# Side-chain swaps in a minibinder for a Clostridium UTRA domain

The target is a UTRA domain-containing protein from Clostridium.

Target sequence: MYKINRLRLVDGEAVANEVVYIPCEYCGFVTRDDLEGSLFKLLEEKGHIIESTESSLAAVIMDDELKDLFNVDKQVPLLKSHNTALNSEGEIIYVEDAIYRSDKYILEINISKREGKLK

Starting binder sequence: MAKKVYLKVDGDNLTVEYDGDADASIKRENGRVELRYKDKDIDVRVRGPDPESSLDLLEKVVRMVLEALQ

Modelled complex:
Amino acid sequence: MYKINRLRLVDGEAVANEVVYIPCEYCGFVTRDDLEGSLFKLLEEKGHIIESTESSLAAVIMDDELKDLFNVDKQVPLLKSHNTALNSEGEIIYVEDAIYRSDKYILEINISKREGKLK
Amino acid sequence: MAKKVYLKVDGDNLTVEYDGDADASIKRENGRVELRYKDKDIDVRVRGPDPESSLDLLEKVVRMVLEALQ
Repeated sequence: MYKINRLRLVDGEAVANEVVYIPCEYCGFVTRDDLEGSLFKLLEEKGHIIESTESSLAAVIMDDELKDLFNVDKQVPLLKSHNTALNSEGEIIYVEDAIYRSDKYILEINISKREGKLK
Repeated sequence: MAKKVYLKVDGDNLTVEYDGDADASIKRENGRVELRYKDKDIDVRVRGPDPESSLDLLEKVVRMVLEALQ
């Protein structure tokens, strides 16, 4: 696995950290600048078809490593996403761990009842 | 089978590629951003500190919710 680690800064303040793991057979075409867009789209454009994803979202309490990473000396609430993208043969195309300062983001989700069923 | 939703920030625009009818938009206010994805089933918004990290979060959540609705 090839590892790409990116810390997102806004006005010098760390707000998110993204770690992507890519199998070595794919890693020759993925650069740090390529992660500015959709990794999903980039990999599909290169012929690596994603059939399914396995995803989770969880709150995280900072340990000392995370406090150092985000350059804080007290607890800050964090949201972690973990994503595994798989091809039709069940092979991993990428794994991604992203951690966001949840005090910096608001997520709103609304689901429609357009067909008379909740989907 | 994952839904094929691709989102991109291009300057002042958020664009969507999706195999159905969907809309995406970006709004900037007071140094923050709001990104929105909407289709017939869901309407998801992320308010965040910058376009790139907010897009990253929005896209993941949209895919997660769309897959859960299958």

All structures and binding effects here are model predictions, and experiments might show otherwise.

## The N-terminus and the turn before the helix

Round 1 makes the binder swaps K4E and E67R. For this variant, binding to the target probably persists unchanged. Binder K4 forms a salt bridge with target E44; glutamate loses it but finds target S52 and the backbone of T53. R67 also hydrogen-bonds to that backbone. The new contacts may offset the old, and the starting design remains the running best.

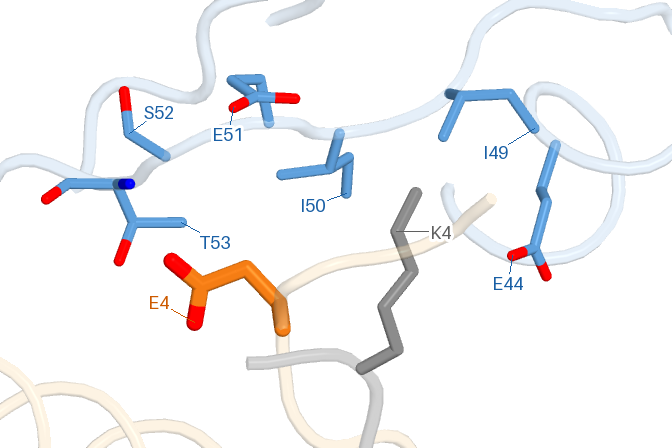
K4E near target E44, S52 and T53, with the old side chain gray, the new one orange and target residues blue. These views use one predicted model apiece and draw its polar contacts as dashes; the discussion ignores those that don't recur across predictions.

Round 2 tries K3R and D50Q. Judged against the running best, the variant's predicted hold is far looser, with no reliable placement on the target. Binder K3 has no lasting contact to lose, while D50 lies against target V10. That makes the turn the likelier trouble spot, though the swaps are not separated.

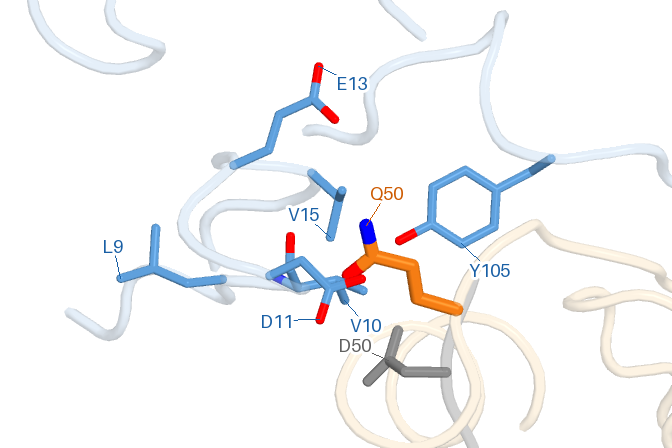
D50Q, laid onto the earlier pose, near target V10, V15 and Y105.

Round 3 combines A2M, R32H, P49N and L69I. Introducing these is predicted to lower binding sharply. Binder P49 nestles among target V10, V15, K104 and Y105, whereas polar asparagine keeps only V10 and K104. H32 loses the arginine's hydrogen bond to the target K104 backbone. New contacts from M2 to target F40 and from I69 to target I111 apparently cannot compensate.

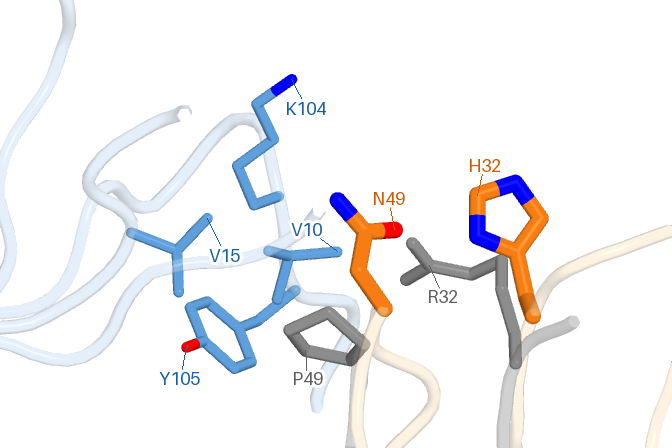
P49N and R32H beside target V10, V15, K104 and Y105.

## The helix face

Round 4 brings M1S, R47E, D56R and V65L. For this variant, binding probably improves, and it becomes the running best. Binder D56 sits uncomfortably near the like charge of target E18. Arginine instead forms salt bridges with target E18 and E96 and touches L35, although it approaches positive R8. Binder E47 gives up a salt bridge to target E108, L65 stays against target I109, and S1 contributes little. Charge matching at position 56 is a plausible, unisolated source of the gain.

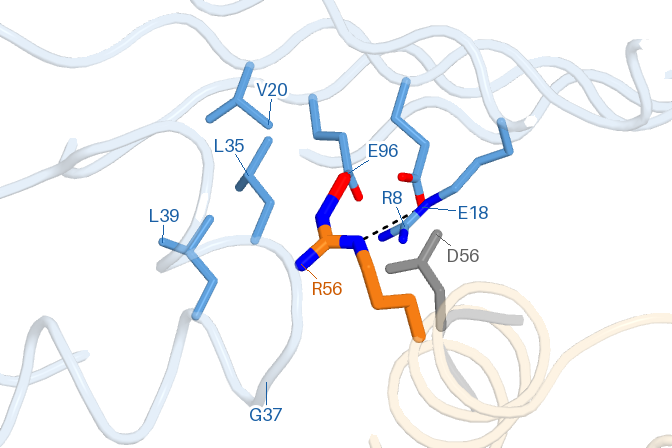
D56R among target R8, E18, L35 and E96.

Round 5 tests E17Y and V61L. Against the running best, the predicted hold is neither firmer nor looser, so neither swap is kept. Binder Y17 loses the salt bridge to target K41, which seems dispensable. Binder V61 touches target L107 and I109; leucine retains only L107, which binder V46 now also reaches.

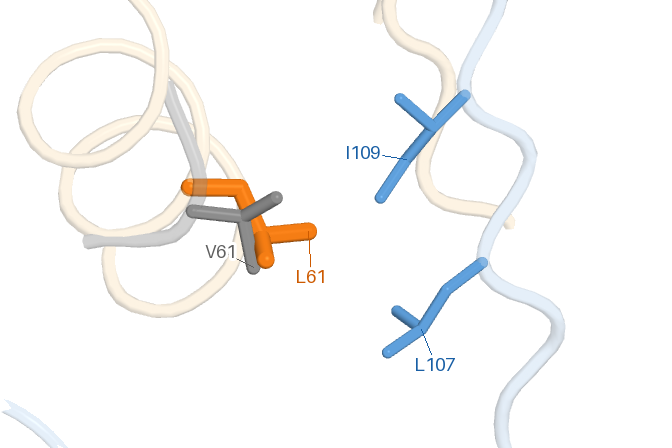
V61L facing target L107 and I109.

Round 6 introduces R63E and L69F, which are expected to leave binding intact and are not retained. Binder E63 no longer rests on target F40, and R56 loses its bridge to target E18. Position 69 trades a backbone hydrogen bond with target R114 for a nonpolar contact with I111, possibly balancing those losses.

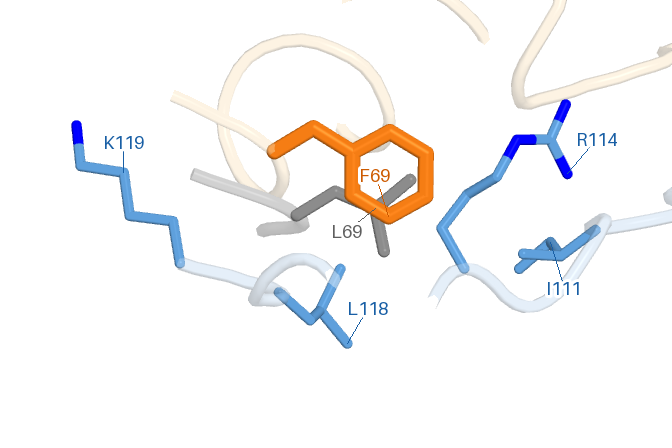
L69F near target I111 and R114.

Round 7 combines A2S, S53A, R56D and E67S. Binding probably stays about the same, and the running best stands. Binder D56 again faces the negative target E18 and E96, S67 lets go of target T53, and S2 only grazes target E51. Binder A53 loses a hydrogen bond to target Y105 but fits against Y100 and Y105, while binder D50 takes up bonding to Y105. Either this rearrangement offsets the lost salt bridges, or R56 matters less than its contacts suggest.

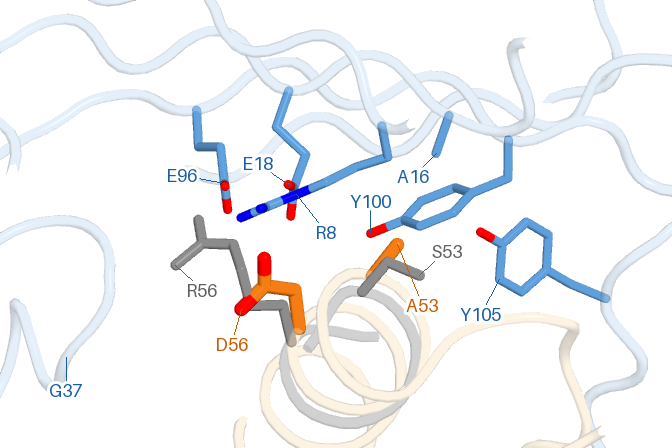
R56D and S53A near target E18, E96, Y100 and Y105.

## The edge strand and its neighbors

Round 8 makes Y6W, R45I, V46K and L55Y. The modelled hold is much looser than that of the running best, and no dependable pose emerges. Binder Y6 normally lies against target F40 and K41 and hydrogen-bonds to E44, while R45 pairs with target E108. The swaps remove that hydroxyl and that charge, put lysine near nonpolar target I106 and L107, and enlarge peripheral position 55. Any of these could be responsible.

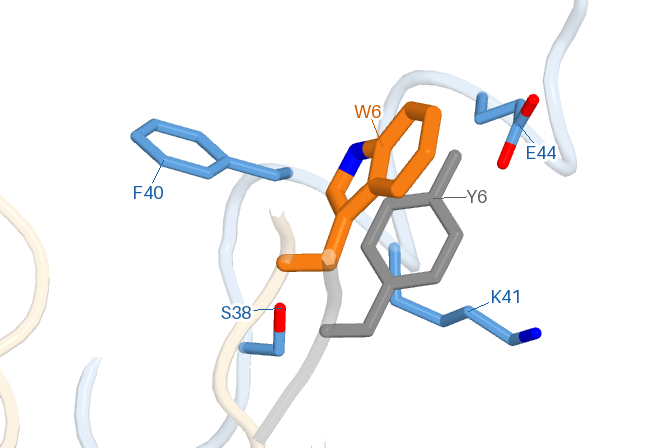
Y6W beside target F40, K41 and E44.

Round 9 introduces A2N, E47R, E52D and S54W, which are predicted to lower binding greatly. The binder shifts: position 47 now pairs its backbone with target E108 instead of I106, and P49 leaves target V10. Binder N2 and D52 make no lasting contact. Bulky W54 reaches target R101, S102 and Y105, and may be what displaces the strand.

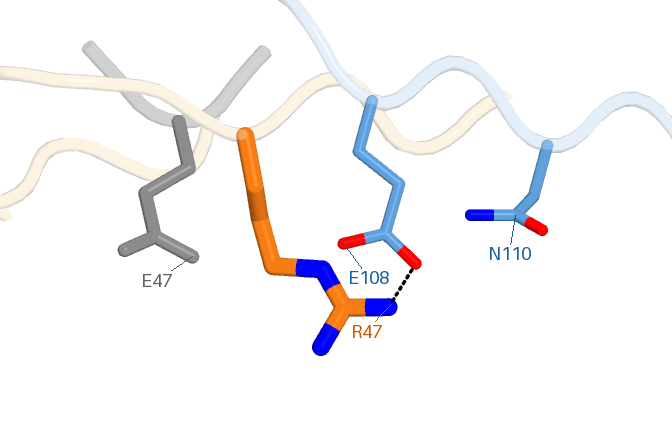
E47R near target E108 and N110, with the old binder laid onto the new pose.

Round 10 tries G48D and K60R. Binding probably deteriorates severely, and the binder's placement becomes uncertain. Binder G48 lies close to target K104 and Y105, where a side chain might crowd the turn. K60 forms a salt bridge with target E96 and a hydrogen bond with Y100; arginine preserves the charge, but its broader tip may not fit.

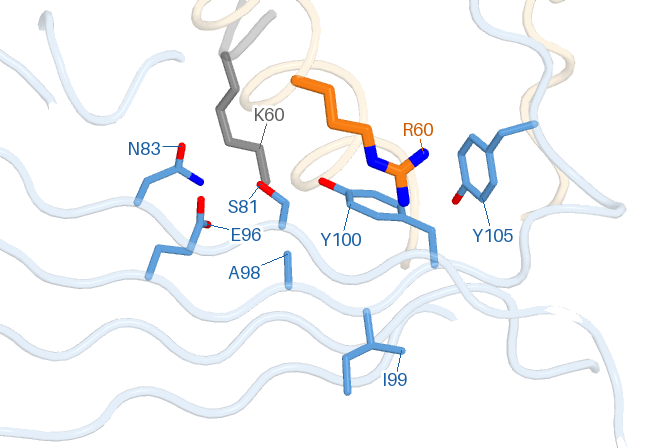
K60R, laid onto the earlier pose, near target N83, E96 and Y100.

Round 11 pairs P49I with R56Y. Compared with the running best, the predicted hold is far looser, and the pose moves. Binder I49 keeps the proline's neighbors and adds a backbone hydrogen bond to target K104, but lacks the ring that restrains the turn. Y56 touches target E18 and E96 without balancing their charge. Both changes could contribute.

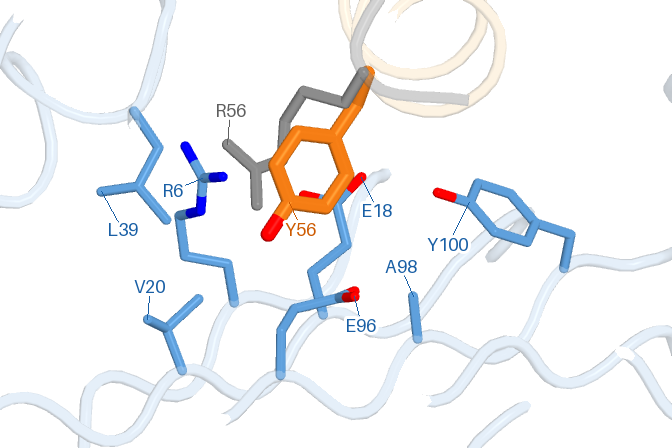
R56Y beside target E18, E96 and Y100.

## Around the start of the helix

Round 12 introduces K4R and S53A. These are predicted to raise binding, and the variant becomes the running best. Binder R4 preserves the salt bridge to target E44. A53 stays against target Y105, and, as in round 7, binder D50 takes over the hydrogen bond while E52 approaches target R8. The recurrence suggests that removing the serine hydroxyl lets its neighbors resettle, though R4 may share the credit.

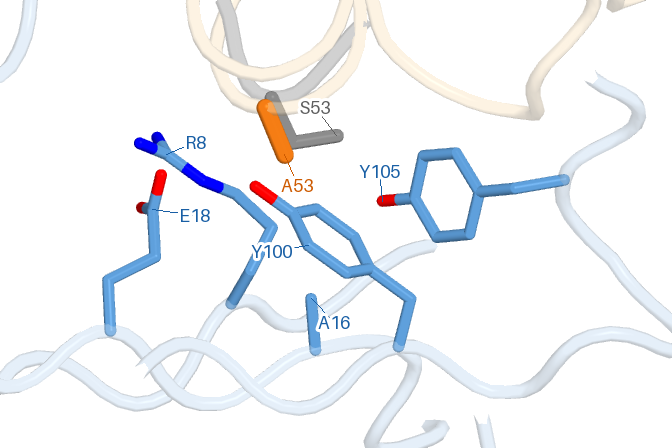
S53A near target R8, Y100 and Y105.

Round 13 tests D43V and P49V. For this variant, binding probably falls steeply. Binder V43 keeps its backbone pairing with target N110. V49 gains a backbone bond to target K104 but loses Y105, and binder R32, E47 and Y6 also shed contacts. Every replacement of P49 has accompanied a large predicted loss, which implicates the proline, although it is never changed alone.

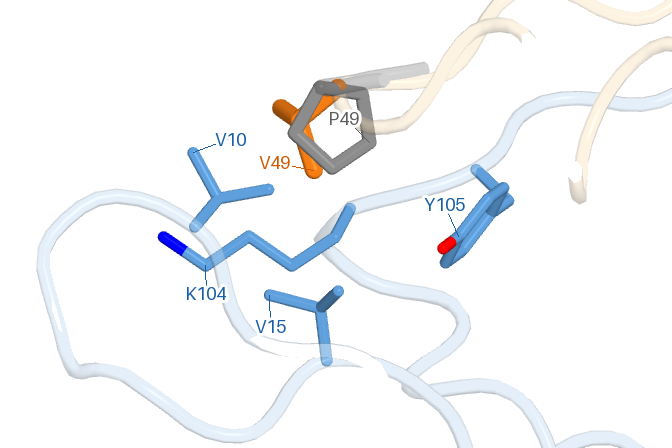
P49V among target V10, V15, K104 and Y105.

Round 14 makes S54A and L55A. The predicted hold is firmer, making this the running best. Binder S54 and L55 only skim target Y105 and E36, and the alanines add no contact. Far away, binder A2 settles against target F40 and I50 and pairs with the E51 backbone. Alanine favors helices, which might help, but the local contacts do not explain the gain.

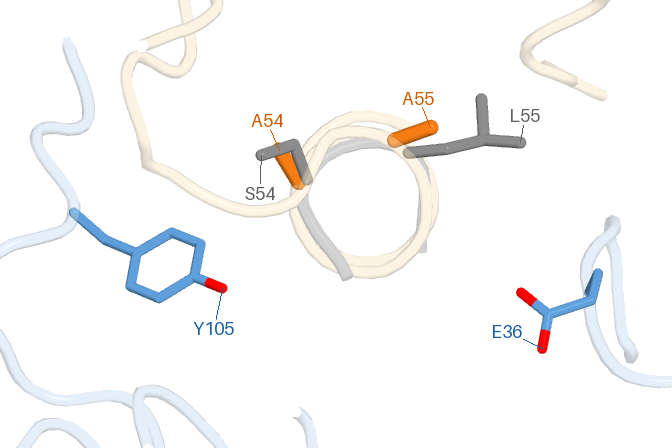
S54A and L55A near target E36 and Y105.

## Side chains along the paired strands

Round 15 introduces R32L, R45D, E47D and A54M, which are expected to lower binding substantially. Backbone pairing at binder positions 45 and 47 survives, but D45 replaces a salt bridge to target E108 with like-charge repulsion. The shorter D47 no longer lies against target I106, and L32 cannot bond to target K104. M54 gains contact with target Y105, while binder A2 detaches. An acidic strand opposite target E108 is a plausible cause.

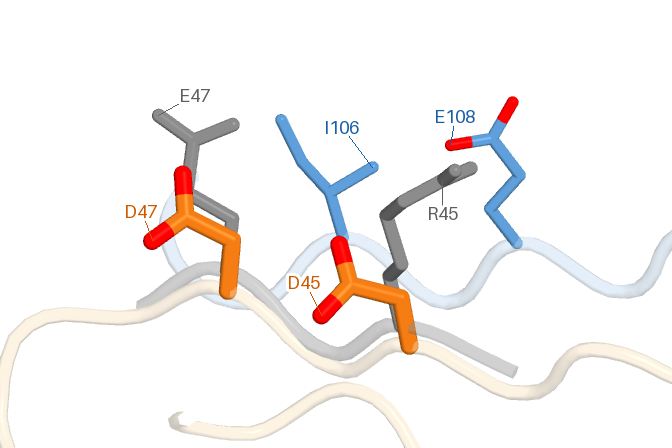
R45D and E47D opposite target I106 and E108.

Round 16 tries T15L and E47R. Binding probably persists unchanged, and neither is carried forward. Binder position 15 stays clear of the target. R47 keeps its hold on target I106 and restores the salt bridge to E108, to no evident benefit. This argues against E47R alone causing the loss in round 9.

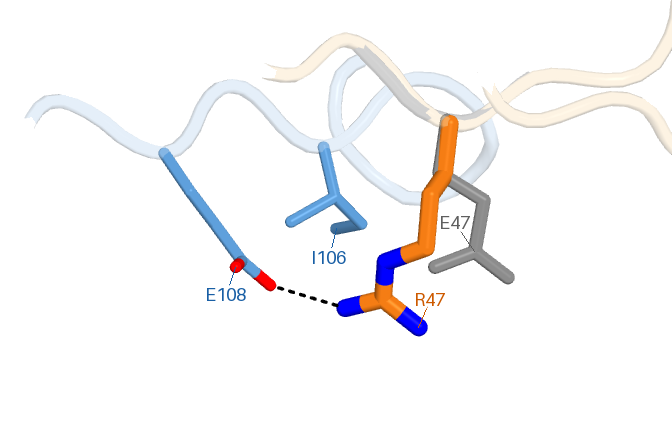
E47R beside target I106 and E108.

Round 17 pairs R32E with E47F. The predicted hold is about level with the running best, which stays. Binder F47 retains the backbone pairing and covers target I106 and E108, suggesting that reach matters more here than charge. E32 loses the bond to target K104, so losing that bond is unlikely by itself to explain rounds 3 and 15.

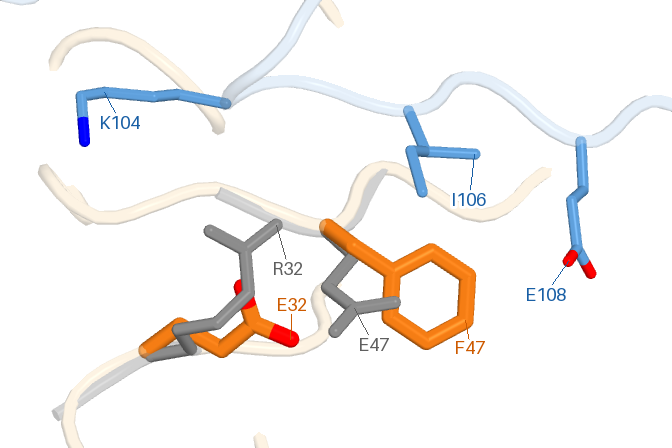
E47F and R32E near target K104, I106 and E108.

## Around target F40

Round 18 introduces S1A and R63A, which are predicted to lower binding and are dropped. Binder position 1 only brushes target E51 either way. A63 cannot reach target F40, and binder A2 also leaves F40, I50 and E51. Since R63E loses the F40 contact in round 6 without a net penalty, uncovering the ring from both sides may be what matters.

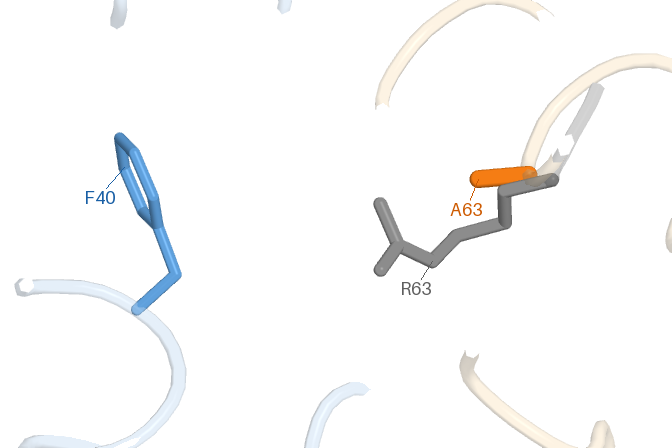
R63A beside target F40.

Round 19 makes E59M and E67D. For this variant, binding probably deteriorates, and the running best stands. Methionine cannot replace the hydrogen bond from binder E59 to target S38. D67 gains one to target T53, but binder A2 slips off target F40 and I50, and R4 loses its bond to the I50 backbone. Those losses plausibly outweigh the gain.

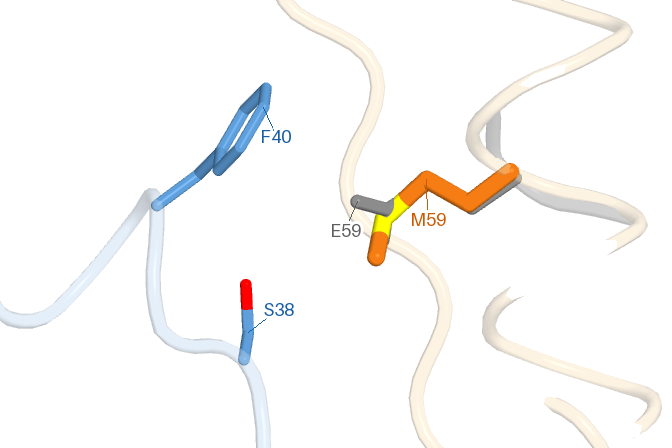
E59M near target S38 and F40.

## What the target wants

The best design overall is that of round 14, carrying M1S, K4R, R47E, S53A, S54A, L55A, D56R and V65L. Its modelled interface is confident, and it is predicted to bind far better than the start.

Final binder sequence: SAKRVYLKVDGDNLTVEYDGDADASIKRENGRVELRYKDKDIDVRVEGPDPEAAARLLEKVVRMLLEALQ

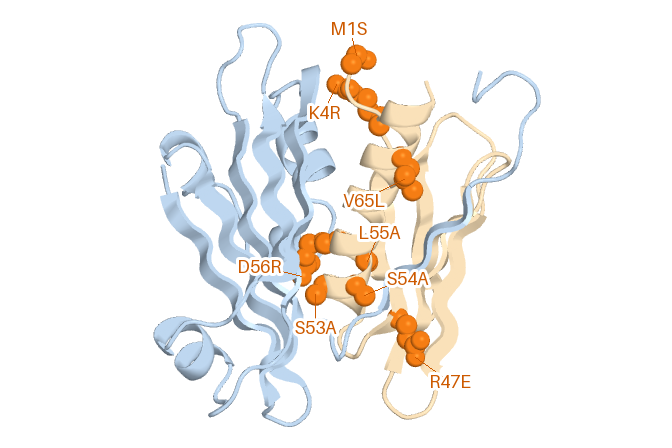
The final complex, with the target pale blue, the binder pale orange and side chains that differ from the start as orange spheres.

The predictions favor an edge strand in which binder positions 41, 43, 45 and 47 pair with the backbone of target S112, N110, E108 and I106. Arginine suits position 45, opposite target E108, while position 47 accepts glutamate, arginine or phenylalanine. In the turn, they favor keeping G48 and D50, and especially P49 against target V10, V15 and Y105.

Along the helix, they favor alanines at 53 to 55, positive R56 and K60 toward target E18 and E96, and E59 bonding to target S38. Nonpolar residues at 57, 61 and 65 cover target Y100, L107 and I109. Binder A2, Y6 and R63 surround target F40, with R4 reaching target E44.

The changes to avoid, all inferred from combined swaps, are replacing P49, putting an acid at 45, adding bulk at 54 and disturbing K60 or the contacts around target F40.